Student: The target is the bacterial tRNA threonylcarbamoyladenosine biosynthesis protein TsaE: MIIKGENEMINLAYRSGVQLAKSIEQNIVIYLSGDLGSGKTTFTKGLIRGLGFEGLVTSPTFSIVETIETELFLIFHIDLYRLERAQEVIELELHEEPNYKKPSIIIIEWPEKGHHLILPPDIKISFENTKIKDERQIELKDDTNKLGNTFNIG

The starting design is an 85-residue minibinder: MEYPKEAEEIQRNFYRKLNKRRLKKYKNELDPETVEEMYEMIERIMESFKDQEDLKKFNDEVLELFDKSPKLALEFVKEYEKKLQ

Modelled complex:
């Protein structure tokens, strides 16, 4: 799927968040893969807004985890870019599925840094730059079919 | 008491784990007593915040300074605690 510009990325992500909010009653793990500037954080901003959060969203690059609460969800925005050792995954308890009253939406940027220790994904989204400025290619894979047939980035 | 959210307490626990991990990483550059004192100062500072954005700004700065030098992080924490008194 081809996306041109930040507004289109945010709008796509927002619609995806709204769809998730309507259909998900269980925990879901979303991997976001791609290089710096590929659109992961822009997508995350739109997604979290669609899940019902109206505040400022920034990547938790130094803190690794940002916890956000909406009416329906606990949202864990995780950025593993600065993870120094995979053992930190265990020390931060990011290898275990959360067990809270509200379903948890776990959004992980740079999931490859967690190696085999980080929570496995339900959804994988890949972001790549094209040869065209401001153009991104996005690919989505739903490994668990938790979303049914209504969730589609394409 | 303001509106305590489950997410707020969860986030504070993540900061505690990260700060402890960073201090453990630098135990060979800071003596053990200094490491424990620094952890206690960070805990006191975190308890003083009523605004989650101020809590986030403080922890981001401490964590960024740890990446550069534990001595810089220590100096920042000491100066910050002086301002609270």
């Amino acid at each position: 799927m081809i996306i041109k510009g930040e507004n289109e990325m945010i709008n796509l992500a927002y619609r995806s968040g709204v769809q998730l909010a309507k259909s998900i009653e269980q925990n879901i793990v979303i991997y976001l893969s791609g290089d710096l500037g590929s659109g992961k954080t822009t997508f995350t901003k739109g997604l979290i807004r669609g899940l019902g959060f109206e505040g400022l969203v920034t990547s938790p690059t130094f803190s690794i985890v940002e916890t956000i609460e909406t009416e329906l969800f606990l949202i864990f925005h995780i950025d593993l870019y600065r993870l120094e050792r995979a053992q930190e995954v265990i020390e931060l308890e990011l290898h275990e599925e959360p067990n809270y009253k509200k379903p948890s939406i776990i959004i992980i940027e740079w999931p490859e840094k967690g190696h085999h220790l980080i929570l496995p994904p339900d959804i994988k989204i890949s972001f790549e730059n094209t040869k065209i400025k401001d153009e991104r290619q996005i690919e989505l894979k739903d490994d668990t079919n938790k979303l049914g047939n209504t969730f589609n980035i394409g | 008491m303001e509106y305590p959210k489950e997410a707020e307490e969860i986030q504070r626990n993540f900061y505690r784990k990260l700060n402890k991990r960073r201090l453990k990483k630098y135990k060979n550059e800071l003596d053990p007593e200094t490491v424990e004192e620094m952890y206690e100062m960070i805990e006191r500072i975190m308890e003083s915040f009523k605004d989650q954005e101020d809590l986030k700004k403080f922890n981001d700065e401490v964590l960024e300074l740890f990446d550069k030098s534990p001595k810089l992080a220590l100096e920042f924490v000491k100066e910050y605690e002086k301002k609270l008194q």

How does it sit?

Tutor: All structures and outcomes here are computed, and none is confirmed by measurement. Binder helix 1 lies along the target's V65 to E69 strand, with Q11 hydrogen-bonding to its backbone and I10 and F14 against target F76. Farther along, binder K17, R21, R22 and K25 pair with target glutamates. Helix 3 reaches target F62, E66 and R82.

Student: Rank Q11E, E53A and E64K together against the starting design.

Tutor: The start is predicted to bind far more strongly, and the mutant has no reliable pose. Binder Q11 hydrogen-bonded to target V65 and T67, E64 touched target F62, and E53 hardly made contact. Glutamate lacks glutamine's amide donor, a plausible but unisolated cause.

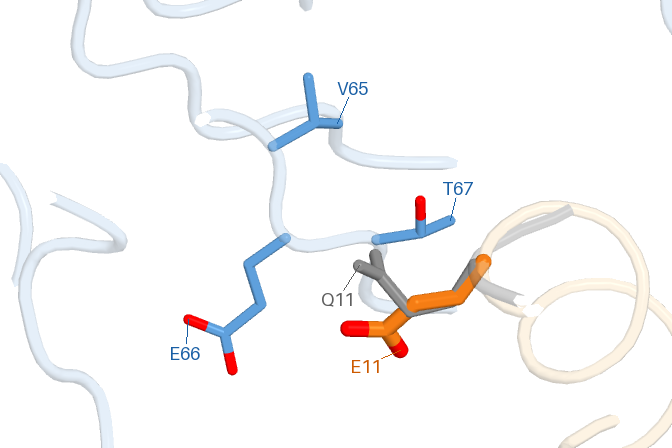
Q11E beside target V65, E66 and T67, with the old side chain gray, the new one orange and target residues blue. In every panel, a dashed line is a polar contact in that particular model; only those that persist from model to model count as bonds in the text.

Student: What would you anticipate from M38K with N59S?

Tutor: A large predicted decline, with no convincing placement. Neither binder residue, in helices 2 and 3 respectively, held a lasting contact, so the interface doesn't explain it.

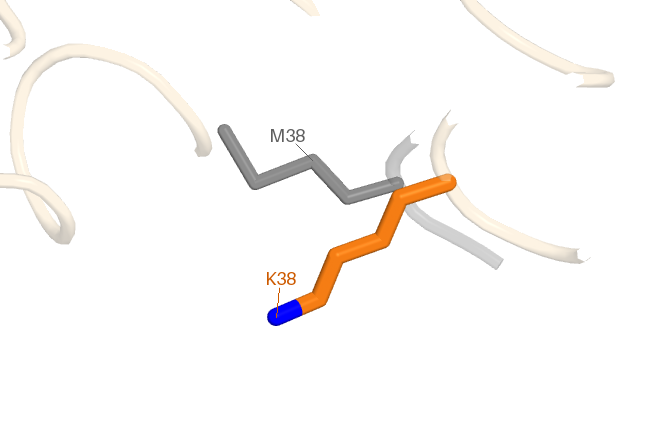
M38K laid onto the earlier pose, with no target residue near enough to draw.

Student: Any binding benefit from R21Y, K56F and D67A?

Tutor: None. They are a large predicted liability, and the pose becomes uncertain. Binder R21, K56 and D67 formed salt bridges with target E91, E66 and R82 respectively, which uncharged replacements cannot keep.

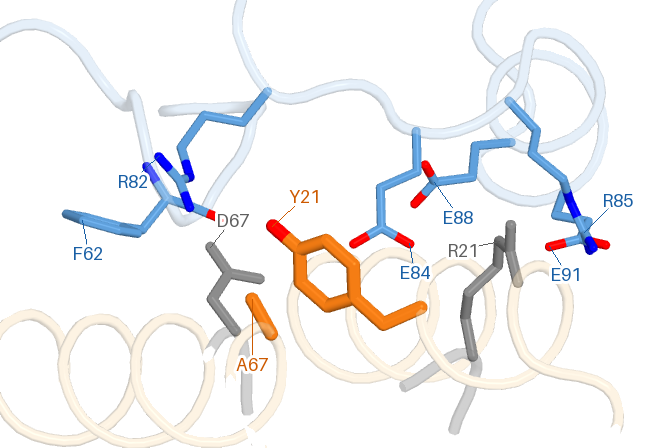
R21Y and D67A laid onto the earlier pose, near target F62, R82, E88 and E91.

Student: With P4S and D67E, is binding tightened or loosened?

Tutor: Tightened, by the prediction, making this the running best. In the binder's opening loop, S4 hydrogen-bonds to target E69 and Y100, where proline had no stable contact. The longer E67 keeps the bridge to target R82 and also reaches F62. Either edit could be responsible.

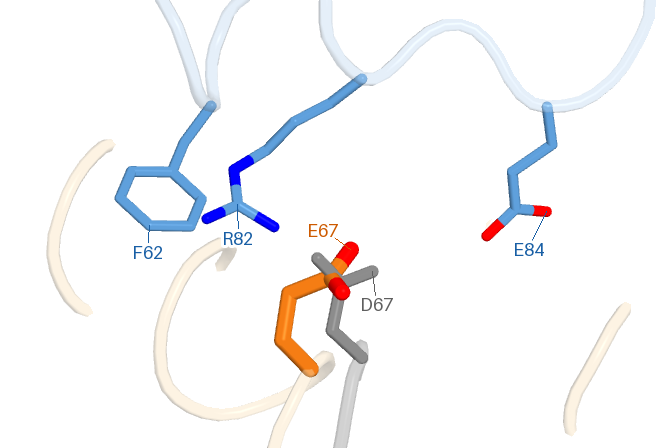
D67E near target F62, R82 and E84.

Student: Predict the consequence of I10E, L18I and K25M.

Tutor: Probably much weaker engagement, with no dependable pose. Binder I10 rested on target F76 and Y100, L18 on S63 and I64, and K25 bridged to E84. Placing charge against aromatic rings may be costly, as may losing that bridge.

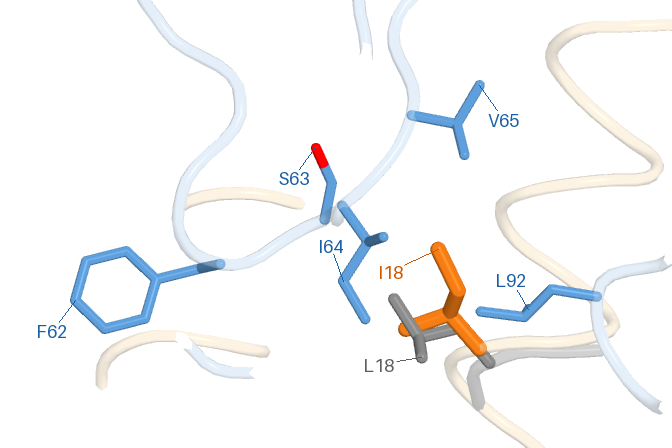
L18I near target S63, I64 and V65.

Student: Rank D60N against the running best.

Tutor: The mutant is predicted to bind more strongly and is carried forward. In helix 3, D60 only grazed target S63, whereas N60 hydrogen-bonds to S63 and E66. Binder Y15 also gains a hydrogen bond to target E66. The gain belongs to this single edit, presumably because a neutral donor suits a neighboring glutamate better than another acid does.

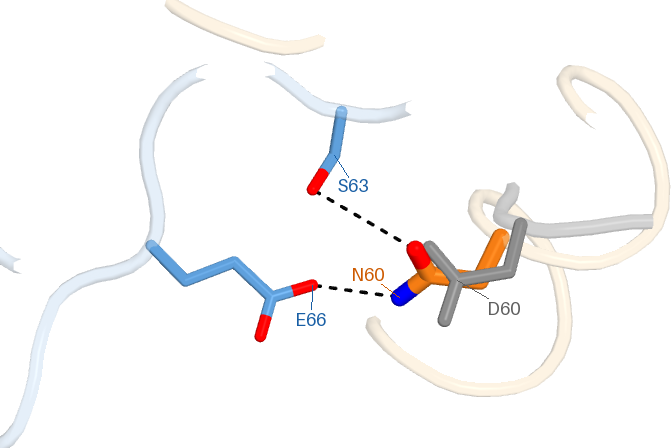
D60N beside target S63 and E66.

Student: What would you anticipate from I10A, F14M and R22L?

Tutor: A large predicted decline. Binder A10 still touches target F76 and Y100, but M14 keeps only V65, losing F76 and L94. Binder L22 gives up the salt bridge to target E88. Thinner hydrophobic packing and the lost charge may both matter.

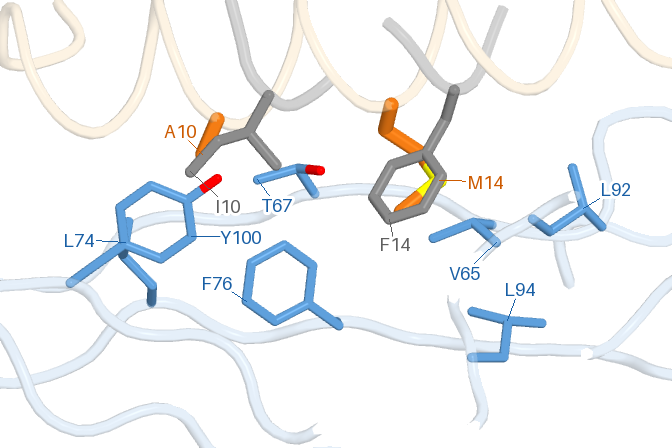
F14M and I10A near target V65, F76, L94 and Y100.

Student: Any benefit from M1F?

Tutor: No predicted benefit or harm, so it isn't kept. At the binder's tip, phenylalanine adds target E71 to methionine's contacts with E69 and T70. Extra contact need not mean a better design.

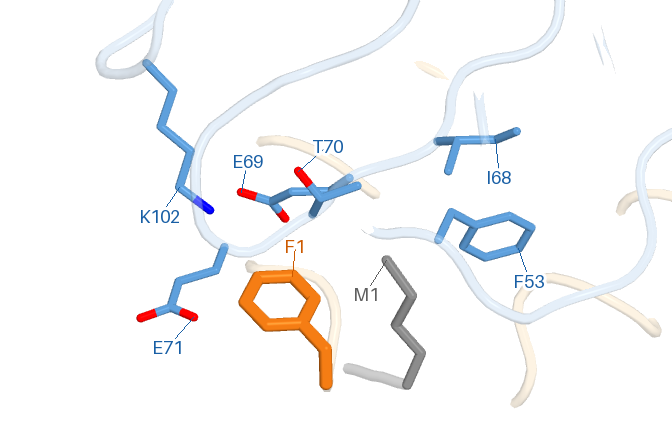
M1F near target E69, T70 and E71.

Student: With K17Q and R22L, is binding tightened or loosened?

Tutor: Greatly loosened, the prediction suggests, and no pose is trustworthy. Binder K17 paired with target E93, and R22 with E88. Helix 1 likely needs positive charge against this acidic surface.

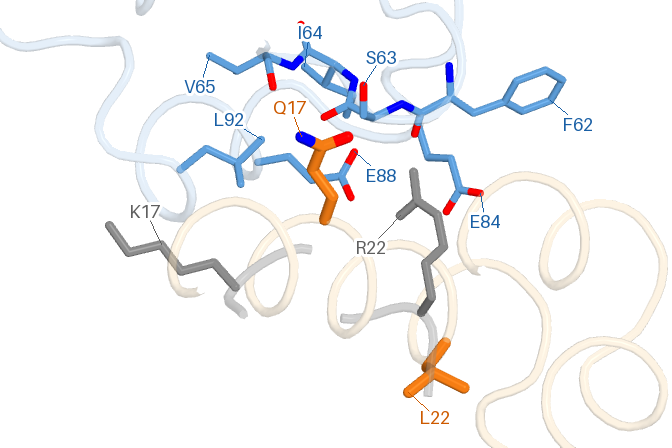
R22L and K17Q laid onto the earlier pose, near target E84, E88 and L92.

Student: Predict the consequence of Y3A with M46L.

Tutor: Probably weaker engagement. Binder Y3 lay against target I68 and E69, while alanine only brushes E69, and nearby binder residues lose contacts with target Y100. Position 46, in helix 2, stays off the interface. The blame can't be divided.

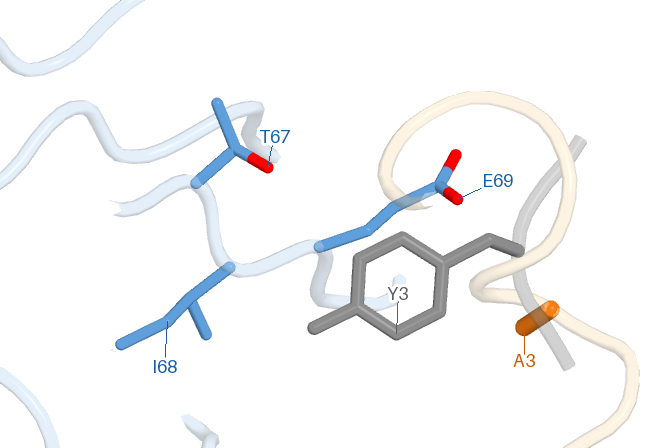
Y3A near target T67, I68 and E69.

Student: Rank M1F with F66M against the running best.

Tutor: The mutant is predicted to be stronger and becomes the running best. Binder F1 again reaches target E71. Since M1F alone changed little, F66M or the pairing seems responsible. Binder position 66, in helix 3, has no lasting target contact either way, so the effect may be indirect.

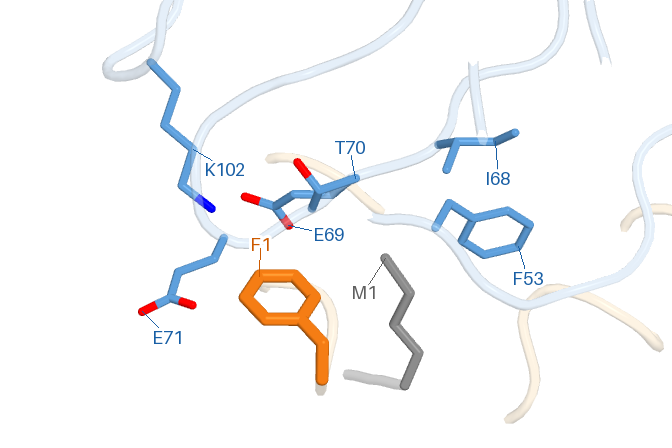
M1F beside target E69, T70 and E71.

Student: What would you anticipate from Y3A with E64K?

Tutor: Essentially no predicted change, so the running best stays. Binder A3 loses the packing on target I68 and a hydrogen bond to the E69 backbone, while K64 touches target F62 as glutamate did. Either the tyrosine is dispensable here or lysine offsets its loss.

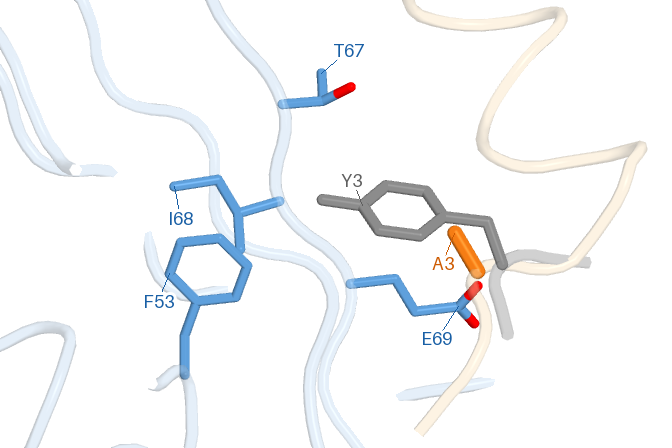
Y3A beside target I68 and E69.

Student: Any benefit from F14V and K25V?

Tutor: None. The predicted loss is large. Binder F14 spanned target V65, T67, F76 and L94, but valine reaches only V65 and seems too small for the patch. Binder V25 also gives up the bridge to target E84.

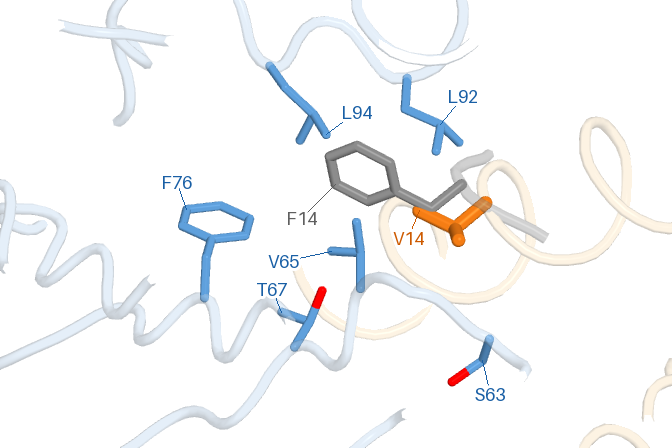
F14V near target V65, T67, F76 and L94.

Student: With K5P, E43N and E64K, is binding tightened or loosened?

Tutor: Tightened, as modelled, and all three are kept. The contacts don't explain it: binder positions 5 and 43, in helices 1 and 2, stay off the interface, and K64 still touches target F62. Proline might steady the start of helix 1, or shedding negative charge might suit this acidic site.

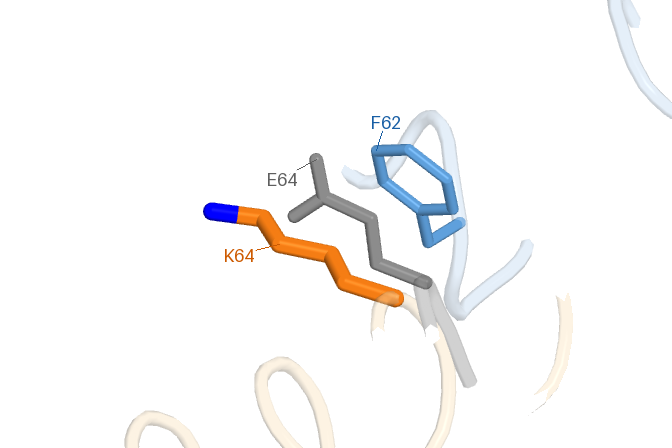
E64K beside target F62.

Student: Predict the consequence of K17E with K56M.

Tutor: Probably much weaker engagement. Binder E17 still touches target L92 but loses the bridge to E93, which it would likely repel. Binder M56 stays against target E66 but loses lysine's hydrogen bond to the T67 backbone.

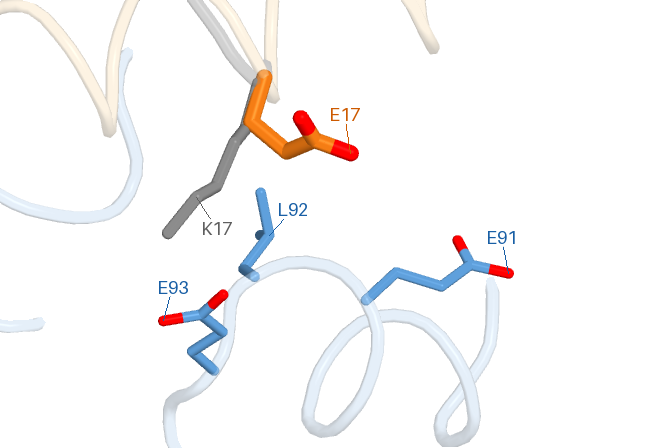
K17E near target E91, L92 and E93.

Student: Rank E2D, K25L and E53Y against the running best.

Tutor: The running best is predicted to be far stronger, and the mutant cannot be placed reliably. Binder E2 and E53 scarcely met the target, while K25 bridged to target E84. Every mutant replacing K25 fares badly, though always with other edits present.

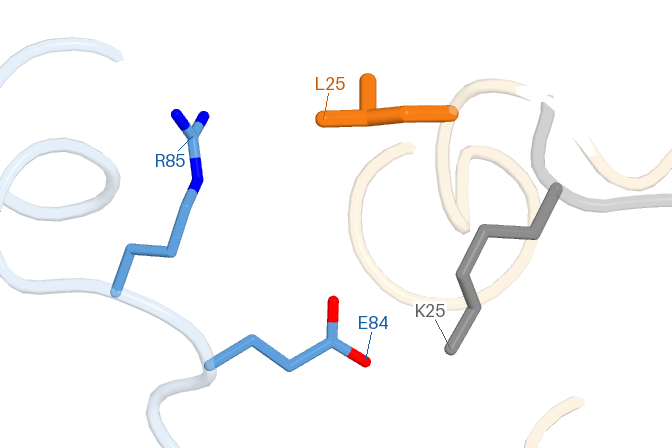
K25L laid onto the earlier pose, near target E84 and R85.

Student: Which design is best overall?

Tutor: The one carrying M1F, P4S, K5P, E43N, D60N, E64K, F66M and D67E. It is predicted to bind far better than the start, with a confidently modelled interface.

Its sequence is: FEYSPEAEEIQRNFYRKLNKRRLKKYKNELDPETVEEMYEMINRIMESFKDQEDLKKFNNEVLKLMEKSPKLALEFVKEYEKKLQ

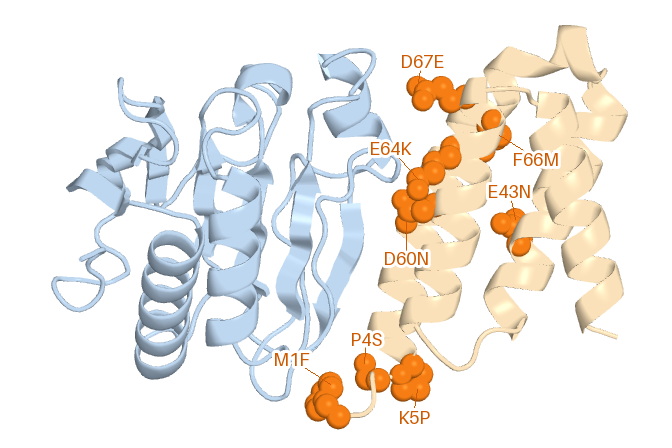
The final complex, with the target pale blue, the binder pale orange and side chains that differ from the start as orange spheres.

Student: What does this target want from a binder?

Tutor: The predictions favor a hydrophobic center on helix 1, with I10 and a large aromatic at 14 covering target F76 and its neighbors, beside Q11 hydrogen-bonding to the strand backbone. They favor positive side chains at binder 17, 21, 22 and 25, facing target E84, E88, E91 and E93. On helix 3 they favor lysine at 56, a neutral amide at 60 beside target E66, and glutamate at 67 for target R82. Serine at binder 4 adds hydrogen bonds at the edge.

They disfavor shrinking F14, removing those positive charges, or putting acids at binder 10, 11 or 17. Only the gain from D60N is isolated, so the other preferences are inferred from grouped edits.